# Recognizing a charged strand surface: an antibody Fv against Rof

A surface crowded with charged side chains is hard to bind. Each charge that a binder covers gives up water and needs a partner in return, while the nonpolar patches in between call for a close fit. Rof, a transcriptional antiterminator from Xanthomonadaceae, poses this problem at a site made mostly of β-strands, where acidic residues mingle with arginines, valines and leucines.

Target sequence: MRTEHEYRPISCDFHDLLEASATQRRTAQFEVRDADGELRTLSARITDIQTRDDGEYALLDRDEEVRLDRIVSIDGARQSDYPD

The binder is an antibody Fv with a heavy and a light chain.

Starting sequences: VH: QVQLVESGGGVVRPGRSLRLSCAASGFTVSEYIMNWVRQAPGKGLEWVAYIRIRGNSKYYRDSVKGRFTISRDDSKNTLYLQMNSLRTEDTAVYYCARQNKKLLFVPPSDNTSAVWGLGTTVTVSS VL: DIVMTQSPLSLSVTPGEPASISCRSSQSLVYSNGNNYLDWYLQKPGHSPQLLIYLASNRASGVPDRFSGSGSGTEYTLKISRVEAEDVGVYYCMQSVDDTYTFGQGTKLEIK

Residues are numbered sequentially along each chain, not by an antibody convention. All complexes described here are computed models, and the binding outcomes are predictions rather than measurements. Each round mutates the running best, initially the starting design, and is compared with it.

## Round 1: Heavy I53→V

Predicted affinity after heavy I53→V is essentially unchanged. This CDR-H2 isoleucine rests against target L59, and valine, shorter by a carbon, still reaches it. The extra carbon appears to add little to this nonpolar contact. The starting design remains the running best.

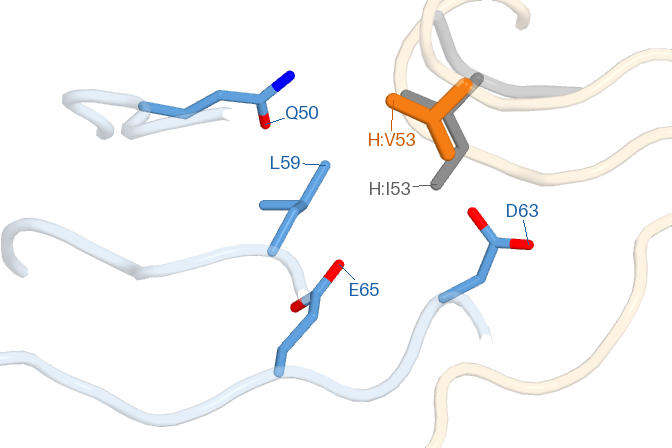
Heavy I53→V, with the old side chain in gray, the new one in orange, and target Q50, L59, D63 and E65 in blue. Only one of the repeated predictions is pictured each time, with dashes for its possible hydrogen bonds; the discussion ignores those that don't recur across predictions.

## Round 2: Heavy I33→V

Modelled binding with heavy I33→V improves. Both side chains at this CDR-H1 position lie against target D63, so the local contact does not explain the gain.

Elsewhere, heavy E31 now meets target R52, heavy L104 reaches target L42, and light Y31 touches target D61. The smaller residue may let the surrounding loops settle closer. V33 is carried forward.

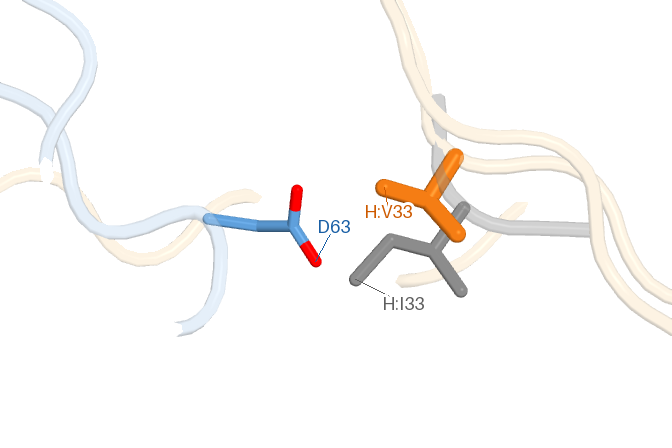
Heavy I33→V beside target D63.

## Round 3: Heavy L104→F

The computed effect of heavy L104→F on binding is detrimental. In CDR-H3, the leucine nestles against target L42, E64 and V66 while its backbone hydrogen-bonds to that of target E65. Phenylalanine touches R40 and L42, giving up E64, V66 and the backbone bond. The salt bridge from heavy R54 to target D48 also disappears.

The broad, rigid ring probably cannot occupy leucine's place without moving the main chain. L104 stays.

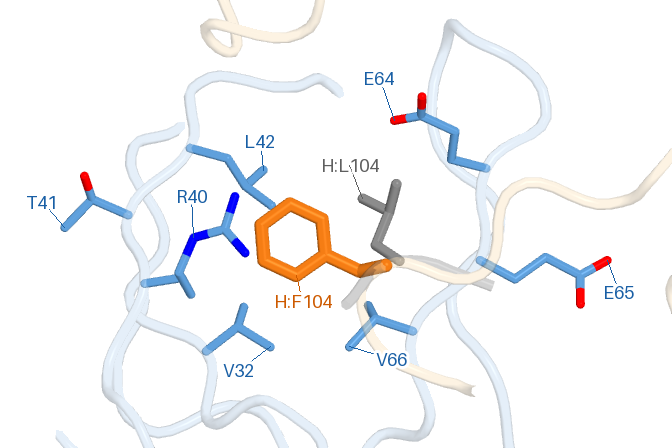
Heavy L104→F among target V32, R40, L42, E64, E65 and V66.

## Round 4: Light Y101→H

Light Y101→H is expected to leave affinity for the target intact. Neither residue at this CDR-L3 position makes lasting contact with Rof.

Other contacts shift: heavy R52 and light Y37 gain packing against target D63 and E64, respectively, while heavy R54 and light D99 lose their salt bridges to target D48 and R62. Either the changes offset each other or those bridges contribute little. The tyrosine is kept.

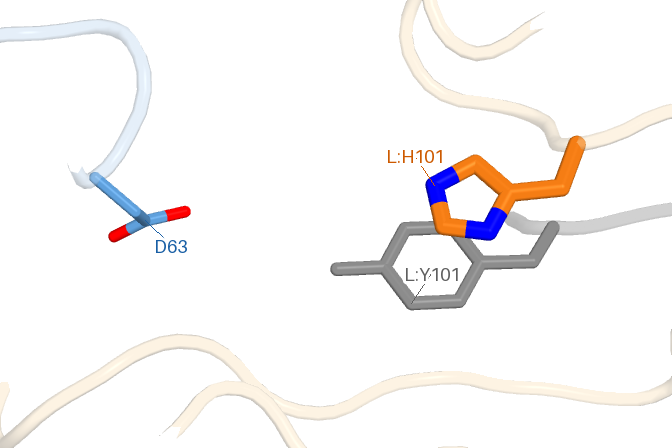
Light Y101→H, shown with target D63.

## Round 5: Heavy L103→D / light Y37→N

Swap in heavy L103→D / light Y37→N and the Fv ends up a far weaker binder in the prediction. Beforehand, L103 in CDR-H3 lies against target Y57 and E65, while Y37 in CDR-L1 leans on target R62 and hydrogen-bonds to E64.

The variant cannot be placed reliably on the target, so its contacts are unknown. Aspartate would bring a negative charge beside E65, and asparagine is probably too short to do the tyrosine's work. Either could be responsible, and neither is kept.

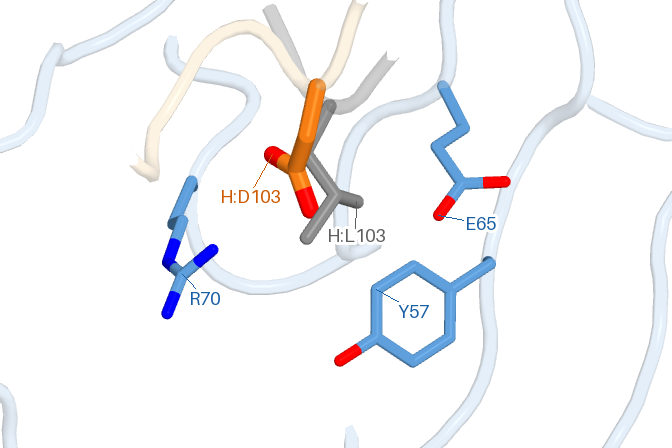
Heavy L103→D, shown with target Y57, E65 and R70.

## Round 6: Light D98→E / D99→K

Carrying light D98→E / D99→K, the binder forms an interaction predicted to be weaker than that of the running best. Both CDR-L3 aspartates engage target R62, D98 through its backbone and D99 through a salt bridge.

The variant's position on Rof is uncertain. Repulsion between the new lysine and R62 is a plausible cause, although the longer side chain at 98 may contribute. Both aspartates remain.

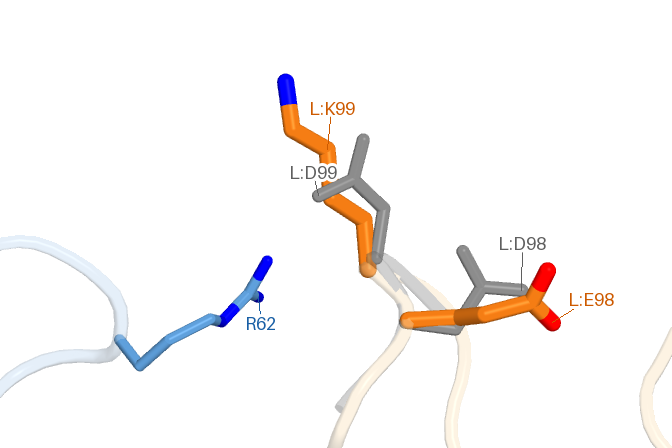
Light D98→E / D99→K near target R62, with the variant laid onto the earlier design's pose.

## Round 7: Heavy K102→R / T112→D

Predicted affinity after heavy K102→R / T112→D is greatly improved. In CDR-H3, K102 touches target E64 and pairs its backbone with that of E65. Arginine preserves these contacts, extends across target D63 and hydrogen-bonds to the backbone of R62. Heavy R54 also gains a bond to the backbone of target I49.

Arginine's flat guanidinium group, rich in hydrogen-bond donors, seems well suited to this acidic stretch. Position 112, in the same loop, has no persistent target contact before or after, so R102 is the likelier source of the gain, though it is not tested alone. Both mutations are carried forward.

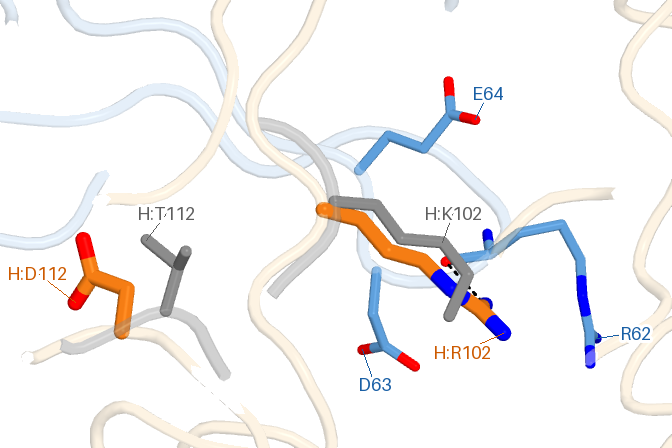
Heavy K102→R / T112→D, shown with target R62, D63 and E64.

## Round 8: Heavy P107→F

Modelled binding with heavy P107→F worsens. The CDR-H3 proline touches target M1, whereas phenylalanine lies against R2 and T3. Heavy R54 loses its bond to target I49, and light Y31 its packing against target D61.

Proline restricts the backbone, and that restraint may be worth more than added contact with the target's presumably mobile N-terminus. P107 stays.

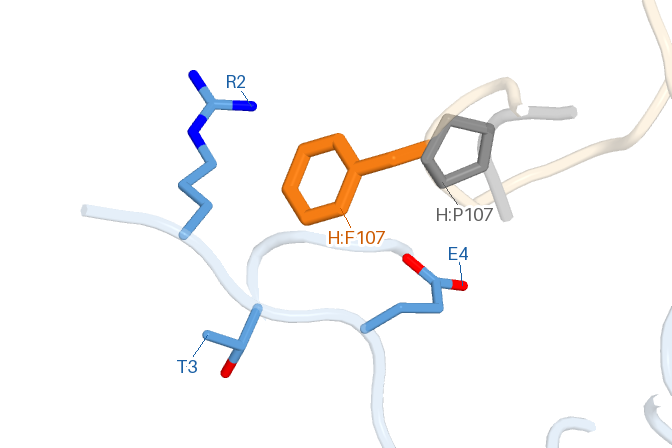
Heavy P107→F near target R2, T3 and E4, with the old binder laid onto the new pose.

## Round 9: Heavy R52→K

The computed effect of heavy R52→K on binding is neutral. At this CDR-H2 position, lysine reproduces arginine's packing and salt bridge with target D63, suggesting that either cation serves. It also sits near the like charge of target R62, and heavy P107 leaves target M1, without evident net cost. The running best keeps arginine.

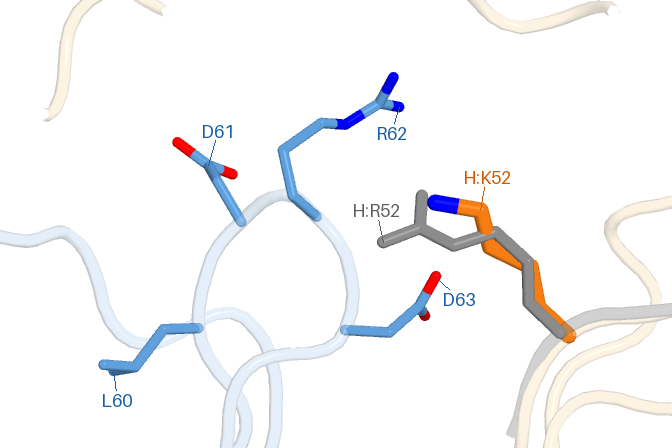
Heavy R52→K beside target L60, D61, R62 and D63.

## Round 10: Heavy R54→N / N100→L

Heavy R54→N / N100→L is expected to raise affinity for the target. R54 in CDR-H2 lies along target D48 and Q50, forming a salt bridge with D48 and a hydrogen bond to the I49 backbone. Asparagine only grazes D48. Position 100 in CDR-H3 has no stable target contact as either residue.

Heavy L104 gains target V32, while heavy P107 loses M1 and light N33 loses its bond to E64. These contacts do not readily explain the improvement. Leucine may stabilize CDR-H3 internally, or the arginine's bonds may scarcely have repaid the cost of shedding water. Both mutations join the running best.

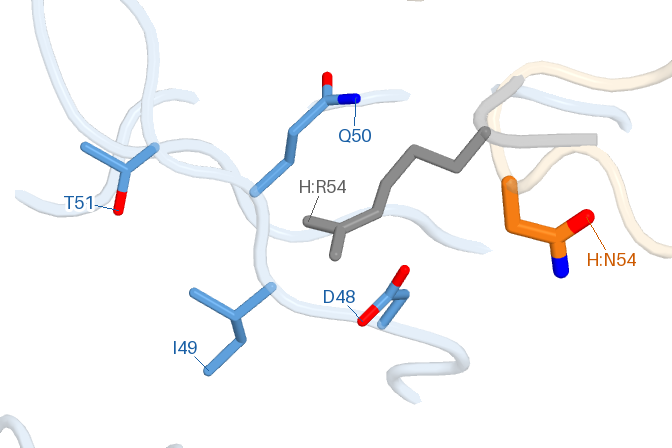
Heavy R54→N beside target D48, I49, Q50 and T51.

## Round 11: Heavy R52→K

Swap in heavy R52→K on this new background and the Fv is predicted to bind much like the running best. Both residues bridge to target D63, and both lie close to target R62. As in round 9, the shape of the cation seems unimportant. Arginine is retained.

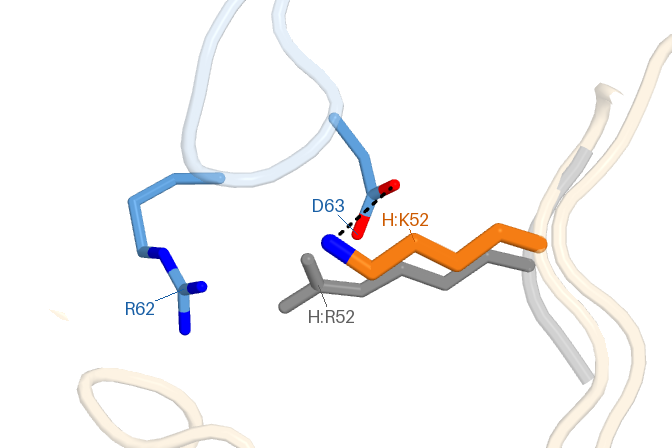
Heavy R52→K beside target R62 and D63.

## Round 12: Heavy P108→E / light D99→E

Carrying heavy P108→E / light D99→E, the binder forms a modelled interaction far weaker than that of the running best. P108 in CDR-H3 merely brushes target R2, and light D99 pairs with target R62. Neither glutamate holds a target contact. Despite some gains elsewhere, heavy R102, L104 and V106 lose their packing against target D63, V32 and A35, respectively.

The D99 bridge also vanishes in round 4 without a net penalty, so its loss is unlikely to be the whole explanation. Removing the proline may disturb CDR-H3, but the two effects cannot be separated. Neither mutation is kept.

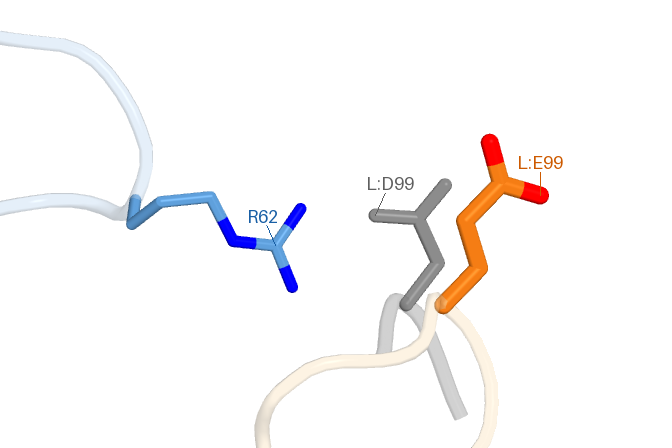
Light D99→E, shown with target R62.

## Round 13: Heavy K101→W / V106→W

Predicted affinity after heavy K101→W / V106→W is sharply reduced. In CDR-H3, K101 forms a salt bridge with target E65, and V106 touches A35. W101 exchanges the bridge for a hydrogen bond and spreads over target R52, Y57 and E65. W106 covers target D34, A35 and R70 and bonds to the R33 backbone.

Meanwhile, heavy R102 loses its bond to target R62. The large rings may cover charged groups without compensating them, or push the loop out of position. Both mutations are dropped.

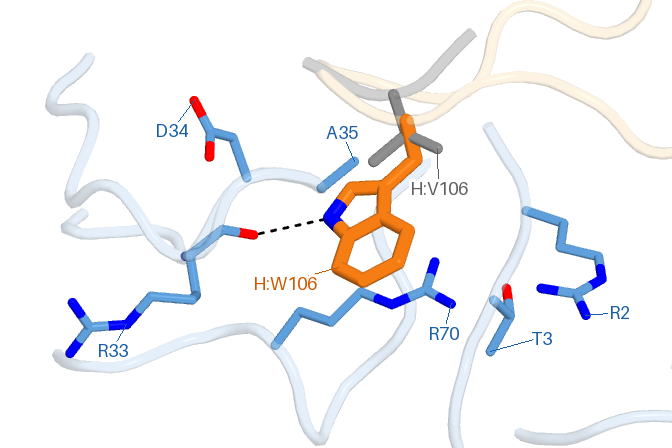
Heavy V106→W among target R2, T3, R33, D34, A35 and R70.

## Round 14: Heavy K101→R / R102→P

Computed binding with heavy K101→R / R102→P worsens. R101 keeps the salt bridge to target E65 and adds another to D54, still near the like charge of target R52. P102 retains the E64 contact and the backbone bond to E65, but reaches neither R62 nor D63.

Heavy E31 gains a salt bridge to target R52, yet heavy L104 loses V32, L42 and its backbone bond to R70. Proline's short reach and constrained backbone may outweigh the new ion pairs, though neither mutation is isolated. K101 and R102 stay.

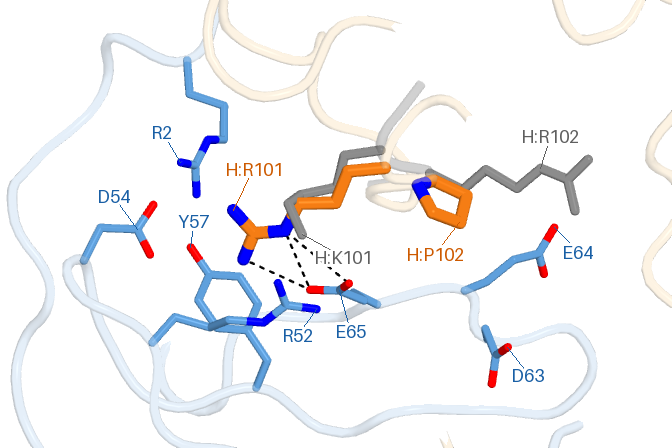
Heavy K101→R / R102→P among target R52, D54, Y57, D63, E64 and E65.

## Round 15: Heavy R52→D / light D99→Y

The predicted effect of heavy R52→D / light D99→Y on binding is neutral. Aspartate at heavy 52 forfeits the salt bridge to target D63 and hardly meets it, but also removes a positive charge near target R62. Heavy Y50 now packs against D63 and hydrogen-bonds to it.

Light Y99 replaces the salt bridge to R62 with packing and hydrogen bonds to its side chain and backbone, while light D98 loses its bond there. The tyrosines appear to compensate for the lost ion pairs. The running best is unchanged.

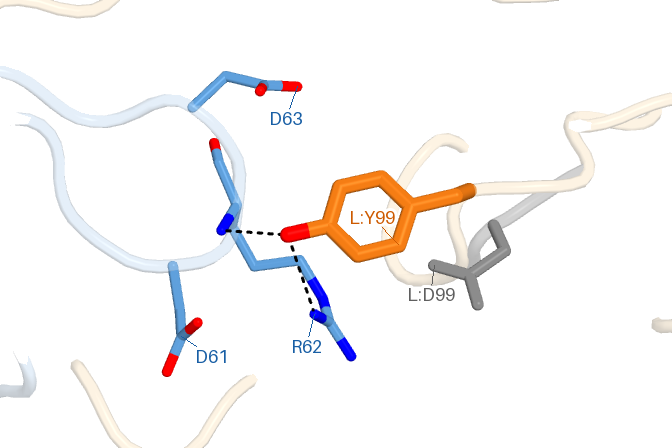
Light D99→Y beside target D61, R62 and D63.

## What the target asks of a binder

The overall best design comes from round 10 and carries heavy I33→V / R54→N / N100→L / K102→R / T112→D with the original light chain. Its interface is modelled with confidence, and its predicted binding is far better than that of the start.

Final sequences: VH: QVQLVESGGGVVRPGRSLRLSCAASGFTVSEYVMNWVRQAPGKGLEWVAYIRINGNSKYYRDSVKGRFTISRDDSKNTLYLQMNSLRTEDTAVYYCARQLKRLLFVPPSDNDSAVWGLGTTVTVSS VL: DIVMTQSPLSLSVTPGEPASISCRSSQSLVYSNGNNYLDWYLQKPGHSPQLLIYLASNRASGVPDRFSGSGSGTEYTLKISRVEAEDVGVYYCMQSVDDTYTFGQGTKLEIK

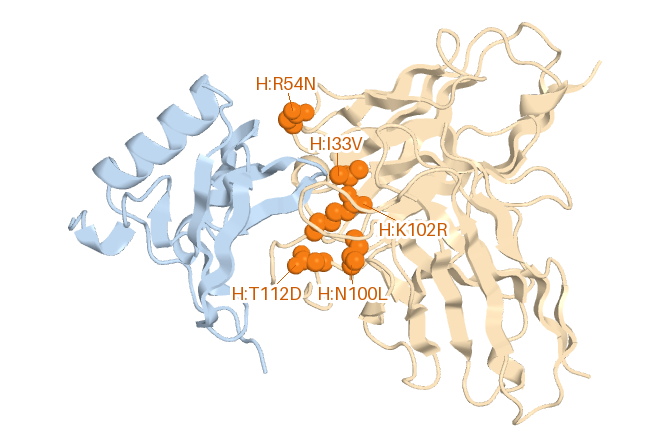
The whole final complex, with the target in pale blue, the binder in pale orange, and side chains that differ from the start as orange spheres.

The predictions favor an interface built around heavy CDR-H3, whose backbone pairs with target E65 at positions 102 and 104. Its cations, K101 and R102, face the acidic run from target D63 to E65, with L103 packed alongside. Heavy L104 fits the nonpolar patch of target V32, L42 and V66, and F105 extends the cover toward D34 and R40. Outside this loop, valine is preferred to isoleucine at heavy 33, either suits heavy 53, and N54 is favored in combination with L100.

Around target D61 to E64, light Y31, N35, Y37 and residues 97 to 99 supply hydrogen bonds, packing and charge complementarity. Particular salt bridges here seem negotiable: heavy 52 accepts arginine or lysine, and even aspartate when light 99 is tyrosine.

The predictions disfavor phenylalanine at heavy 104 or 107. On the less direct evidence of paired mutations, they also argue against tryptophans at heavy 101 and 106, proline at 102, acids at 103 or 108, asparagine at light 37, and lysine or glutamate at light 99. Overall, they favor side chains that preserve the fit of CDR-H3 over those that simply touch more of the target.